Interviewer: The target is a glycerophosphoryl diester phosphodiesterase from Flavobacteriaceae.

Target sequence: MNQLDFKPQIYGANFKLIENKTTVDSLRDLNIKLIPWTVNNEEDIKRMIELQVDGIITDYPERVLNLLD

Starting nanobody, numbered sequentially: QVQLQESGGGLVQAGGSLRLSCAASGSISSINFMGWYRQAPGKEREFVAGIYKDGSIDYADSVKGRFTISRDNAKNTVYLQMNSLKPEDTAVYYCAVADGFMVFLRTGTIELIDYWGQGTQVTVSS

Here is the predicted structure of the unmutated complex.
Amino acid sequence: MNQLDFKPQIYGANFKLIENKTTVDSLRDLNIKLIPWTVNNEEDIKRMIELQVDGIITDYPERVLNLLD
Amino acid sequence: QVQLQESGGGLVQAGGSLRLSCAASGSISSINFMGWYRQAPGKEREFVAGIYKDGSIDYADSVKGRFTISRDNAKNTVYLQMNSLKPEDTAVYYCAVADGFMVFLRTGTIELIDYWGQGTQVTVSS
């Protein structure tokens, strides 16, 4: 039964507004991808990864990849 | 998020000149590229000229020697000086800016984020 299949939505929010994992989990439960912007500082990137956001908008993609490994 | 405001198009006789400008505003962090593309009726959009973050400049062969791209970094504005215009230069000219990357954490996939203006018409009469 696929009567209400939806393409996942992307929510681009200023990363400073994302304060806790409960918010992230609530969006994920609604099938909404959370991809904050613009996250350039490695400390902020680590915090977004720890909060398990779906993606990161950044000027330094290599910093993000390095912190995932 | 980046907003682009284009200006400078219009009607001009062959051999004439026009100067296009495009100002980028909004949540600008690091502009990797600013440039111009054009699309003539019935044709694909094609590259015209661009300036990269390192200051290097590239031109399509069809406009080399006639068009000059420049940038004012303080205003985040790119200009296209178009001289010796020909009827085949007639097109809608689009400003394009590349600013930032989207990194998907589950896959490690990276997408370049680009922004486009609404376009400005340039018409060169013979």

All structures and binding effects here are computed, not measured.

Is predicted binding lost with Ile110Leu in the nanobody?

Designer: Yes, it declines. Ile110, in CDR3, rests against the target's Pro61 and Leu65, whereas the leucine mutant has no reliable pose. Both residues are hydrophobic, so branching may matter in this arrangement. The starting design remains the baseline.

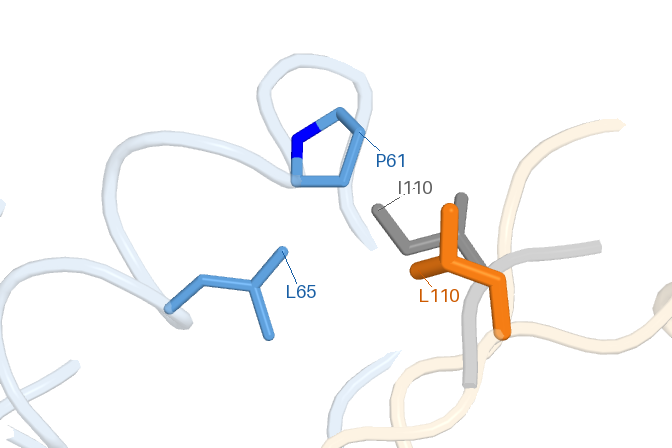
Ile110Leu beside target Pro61 and Leu65, with the old side chain gray, the new one orange and target residues blue. These views use one predicted model apiece and draw its polar contacts as dashes; the text counts only contacts that most of the models share.

Interviewer: How does Asp114Glu affect the computed favourability of binding?

Designer: It goes up, and this mutant becomes the baseline. Neither acid makes a steady target contact from this CDR3 position, so contacts don't explain the gain.

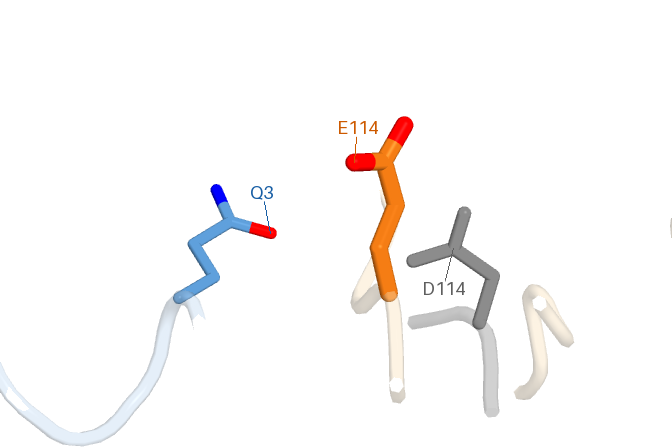
Asp114Glu with target Gln3.

Interviewer: Are Phe101Ser and Ile110Tyr together a gain-of-affinity change?

Designer: No, predicted affinity falls sharply, and no dependable pose emerges. Phe101, in CDR3, lies against the target's Asp59 and Pro61 and forms a backbone hydrogen bond with its Thr58. Serine removes nonpolar surface while tyrosine adds bulk at 110, and either could be responsible.

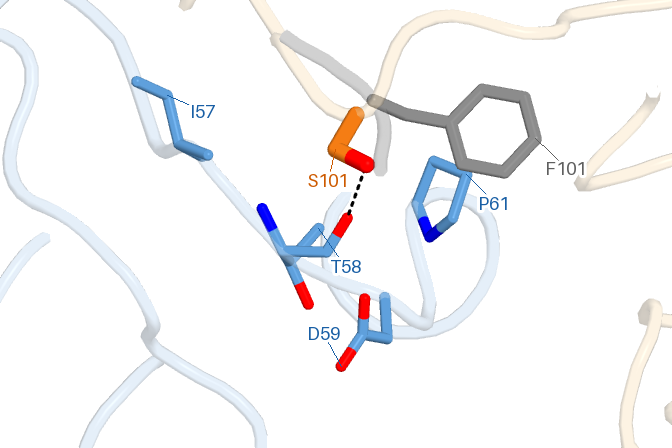
Phe101Ser with target Ile57, Thr58, Asp59 and Pro61.

Interviewer: Is the mutant with Phe101Val and Glu114Leu predicted to be the better binder?

Designer: No, it is comparable, and the baseline stays. Val101 keeps the target's Thr58 and Pro61 but loses Asp59, while Leu114 has no lasting contact. Nanobody Ile110 leaves the target, but CDR1 gains contacts with target Asp59 and Tyr60, perhaps compensating.

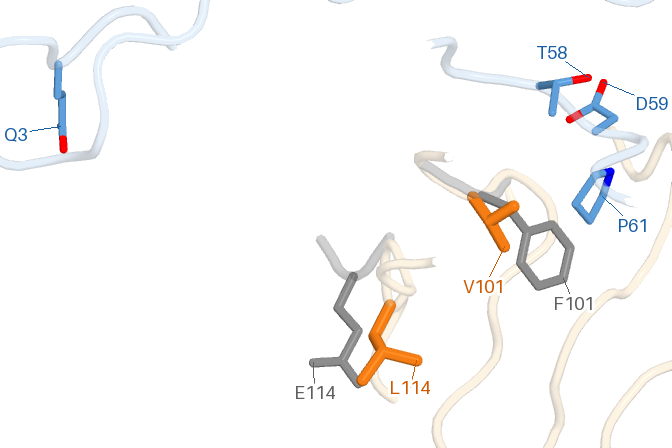
Phe101Val and Glu114Leu with target Gln3, Thr58, Asp59 and Pro61.

Interviewer: Is binding enhanced by Leu105Gly?

Designer: No, it is predicted to be greatly diminished. Leu105, in CDR3, nestles among the target's Ile49, Val53, Asp54, Gly55, Ile56 and Leu68, bonding backbone to backbone with Asp54. With glycine, the pose is uncertain. Losing the side chain probably empties a hydrophobic pocket and loosens the loop.

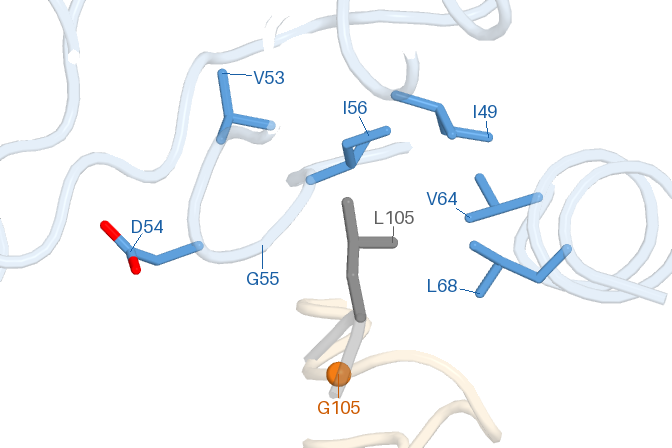
Leu105Gly among target Ile49, Val53, Ile56 and Leu68.

Interviewer: How would you characterise the impact of Phe104Gln, Leu105Met and Glu111Asp on the bound state?

Designer: The modelled complex is destabilised. Phe104 leans on the target's Ile35, whereas glutamine only grazes its Asp54 and Gly55. Met105 keeps most of leucine's contacts, exchanging target Ile49 for Val64, and neither acid at 111 engages steadily. Poorer hydrophobic packing is plausible, but I can't single out one substitution.

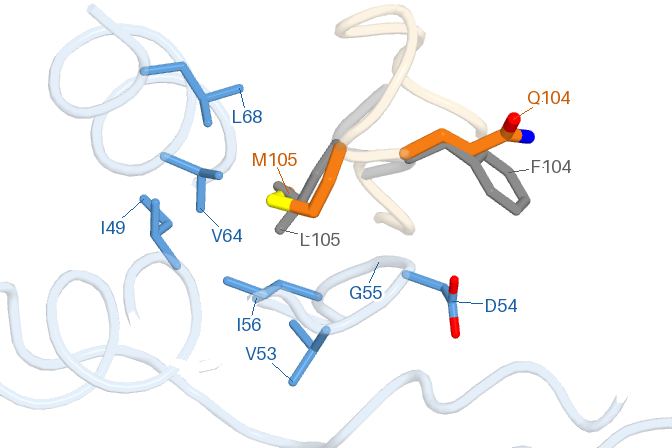
Leu105Met and Phe104Gln near target Ile49, Asp54, Gly55 and Val64.

Interviewer: Is binding lost with Glu114Tyr?

Designer: No, it is predicted to be preserved. Like glutamate, tyrosine finds no stable partner on the target, so a negative charge seems unnecessary here. The baseline keeps Glu114.

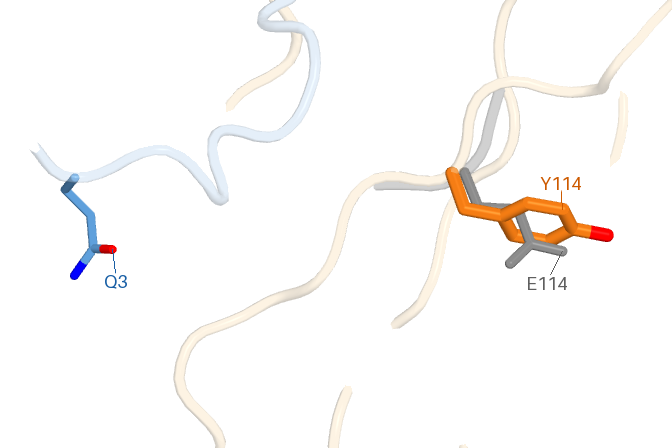
Glu114Tyr with target Gln3.

Interviewer: What do Phe101His, Gly108Leu and Ile110Phe do to the thermodynamics of binding?

Designer: Computed favourability drops steeply, and the nanobody can't be placed with confidence. Histidine makes 101 more polar. Gly108 only brushes the target's Leu65, which Ile110 also contacts, so enlarging both may crowd that helix. These effects can't be separated.

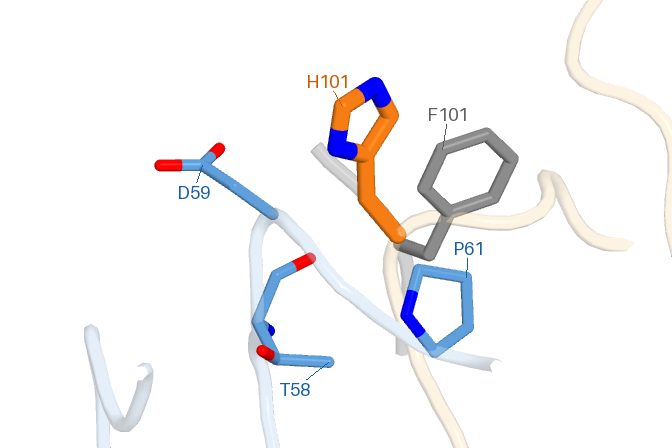
Phe101His with target Thr58, Asp59 and Pro61.

Interviewer: Do Gly100Pro, Phe101Tyr and Met102Leu bring a gain in affinity?

Designer: Yes, predicted affinity improves greatly, giving a new baseline with a shifted pose. Gly100 skims the target's Thr58 and Asp59, while Pro100 skims its Pro61. Tyr101 keeps the backbone bond to target Thr58 and now packs there instead of on Asp59 and Pro61. Leu102 retains target Ile57 and trades Ile35 for Gly55.

The nanobody's Val103, along with Tyr52 and Ser56 in CDR2, reaches target Leu65, though its Phe104 leaves target Ile35. Its Asp99 also moves away from the like-charged target Asp59. Relieved repulsion and a loop stiffened by proline could both help, but this mutant isolates neither.

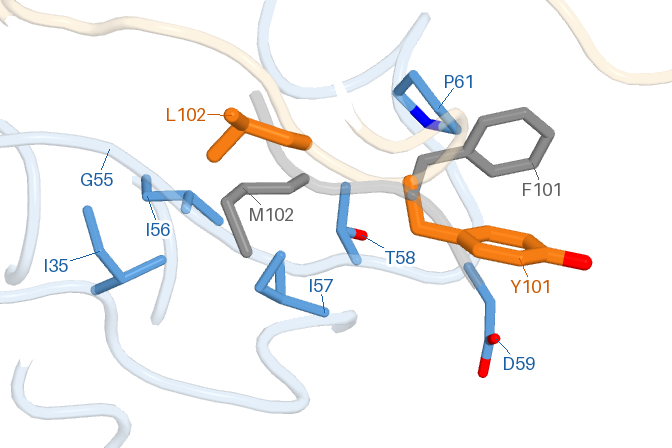
Phe101Tyr and Met102Leu with target Ile35, Gly55, Ile57, Thr58 and Pro61.

Interviewer: Is the Ser29Ala mutant predicted to bind better?

Designer: No, about equally, so it isn't kept. This CDR1 serine hydrogen-bonds to target Asp59 in the starting design, but here neither it nor alanine has a steady contact.

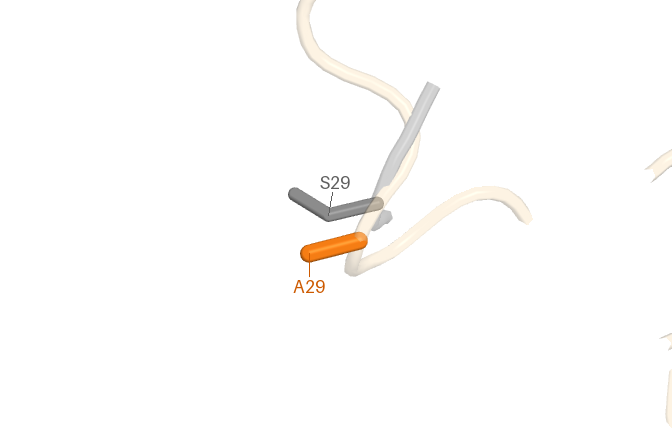
Ser29Ala, with no target residue close enough to draw.

Interviewer: Does Ile110Val enhance binding?

Designer: No, predicted binding is essentially unaltered. In the current pose, neither residue holds on to the target, which may be why trimming a carbon costs nothing. Ile110 stays.

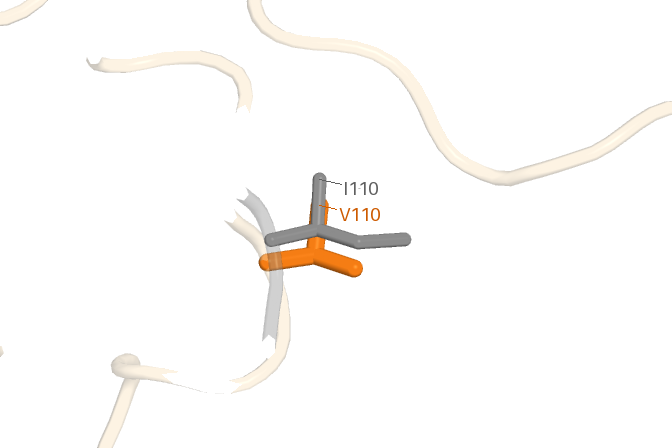
Ile110Val, with no target residue within drawing range.

Interviewer: What is the impact of Ser29Ala with Gly108Arg on the bound state?

Designer: It is predicted to be stabilised, and both substitutions join the baseline. Ser29Ala alone is neutral, which points to Arg108, yet neither position contacts the target steadily, before or after. The effect may be an indirect reshaping of CDR3: Arg106 gains target Gln52 and Thr107 gains target Lys33. Meanwhile, target Gly55 passes from nanobody Leu102 to Leu105, which lets go of target Ile49 and Val53.

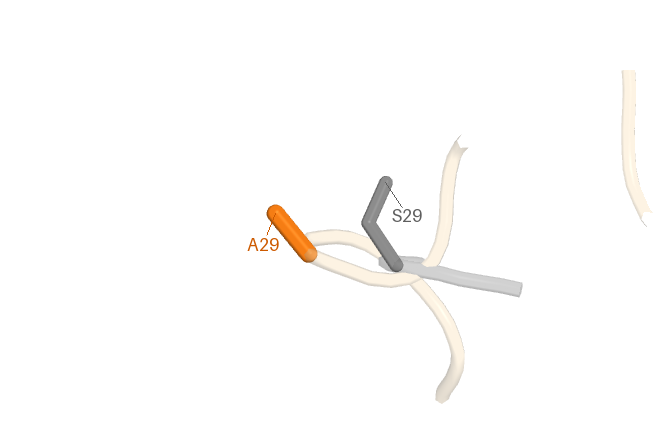
Ser29Ala, shown without target residues because none is near enough.

Interviewer: Is binding lost with Ser56Asn, Tyr101Ala and Leu105Tyr?

Designer: Yes, predicted binding declines severely. Asn56 still meets the target's Leu65. Ala101 keeps the backbone bond to target Thr58 but loses the packing. Tyr105 touches target Ile49 and Leu68, giving up Gly55, Ile56 and the backbone bond to Asp54. Its ring may be too bulky to let the backbones pair, though the other substitutions could contribute.

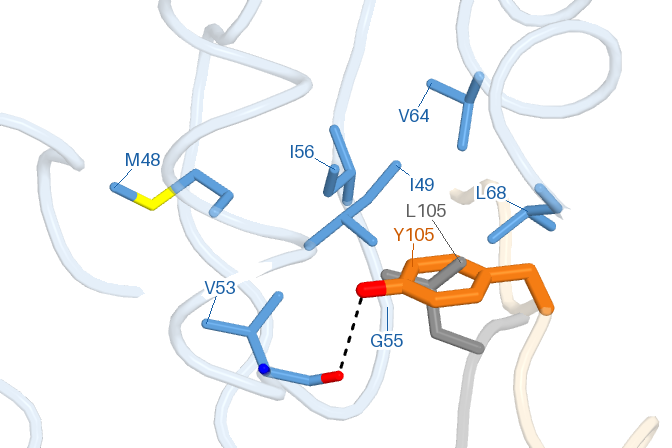
Leu105Tyr among target Ile49, Gly55, Ile56 and Leu68.

Interviewer: How is the favourability of binding affected by Val103Lys and Arg106Lys?

Designer: It plunges in the prediction, leaving no trustworthy pose. Val103 bonds to the backbone of target Ile56 and sits against its Pro61, Val64 and Leu65. Arg106 contacts the target's Gln52 and like-charged Arg28, and bonds to its Asp54 backbone. Lysine preserves the charge at 106, so I suspect the new charge in the nonpolar site at 103, though neither substitution is tested alone.

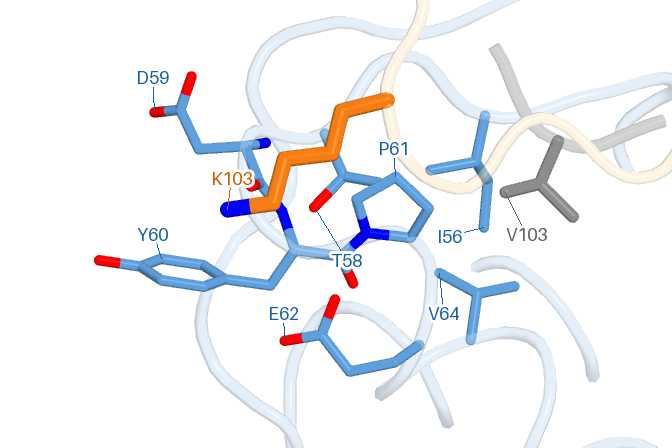
Val103Lys, laid onto the baseline's pose, near target Ile56, Pro61 and Val64.

Interviewer: Do Asn32Ile and Leu102Arg improve affinity?

Designer: No, they greatly reduce predicted affinity, and the pose becomes unreliable. Asn32, in CDR1, hardly reaches the target's Pro61, while Leu102 lies on its Ile57. Arginine probably suits that greasy surface poorly, but Ile32 may share the blame.

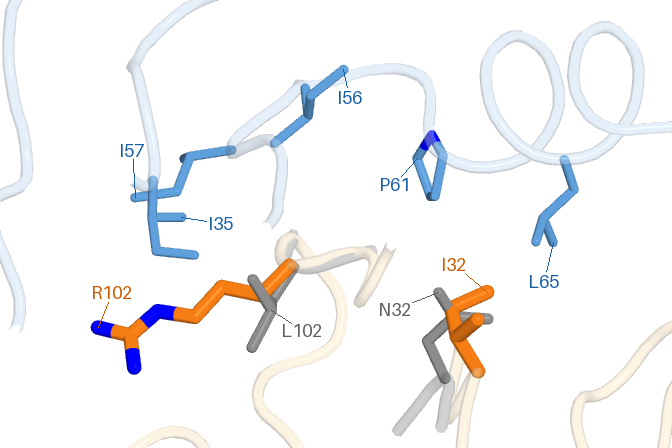
Leu102Arg and Asn32Ile with target Ile35, Ile57 and Pro61.

Interviewer: Is the Tyr101Phe mutant predicted to be the better binder?

Designer: No, it is comparable, so Tyr101 stays. Both rings rest on the target's Thr58, with the same backbone bond. The hydroxyl looks dispensable, suggesting that the earlier large gain owes more to Pro100, Leu102 or both.

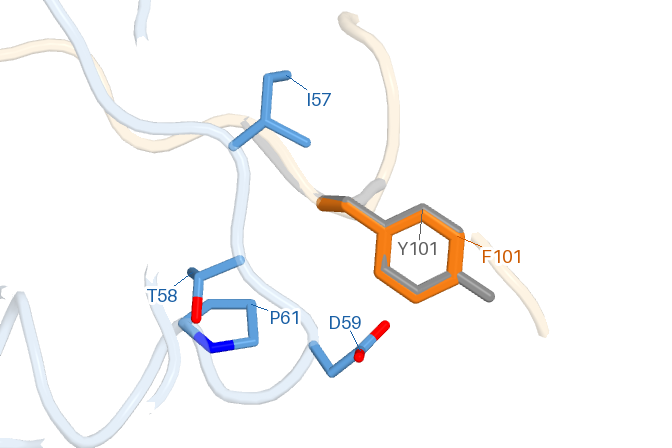
Tyr101Phe with target Ile57, Thr58, Asp59 and Pro61.

Interviewer: Which design comes out best overall?

Designer: The one carrying Ser29Ala, Gly100Pro, Phe101Tyr, Met102Leu, Gly108Arg and Asp114Glu. It is predicted to bind far better than the start, with a confidently modelled interface.

Final sequence: QVQLQESGGGLVQAGGSLRLSCAASGSIASINFMGWYRQAPGKEREFVAGIYKDGSIDYADSVKGRFTISRDNAKNTVYLQMNSLKPEDTAVYYCAVADPYLVFLRTRTIELIEYWGQGTQVTVSS

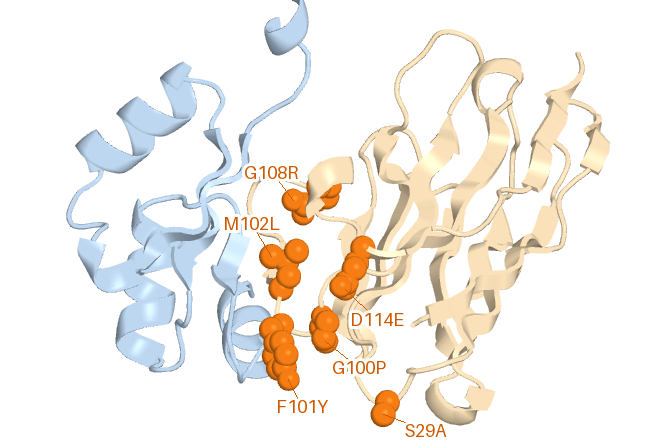
The final complex, with the target pale blue, the nanobody pale orange and side chains that differ from the start as orange spheres.

Interviewer: What does this target want from a binder?

Designer: The predictions favour a CDR3 that pairs with the target's backbone like an extra strand: nanobody residue 101 with Thr58, 103 with Ile56, and 105 through 107 with Asp54. Along it, they favour phenylalanine or tyrosine at 101, with valine tolerated in one earlier combination, and aliphatic side chains at 102, 103 and 105. Leu102 covers target Ile57, Val103 meets target Pro61, Val64 and Leu65, and Leu105 fits against target Ile56 and Leu68. Around that core, CDR2 rests on target Leu65, and nanobody Glu111 and Leu112 on target Ile10.

Pro100, Arg108 and Glu114 accompany predicted gains despite little direct contact. The clearest thing to avoid is removing the side chain at 105. Mutants with several substitutions also caution against a bulky ring there, positive charge at 102 or 103, and alanine, serine or histidine at 101.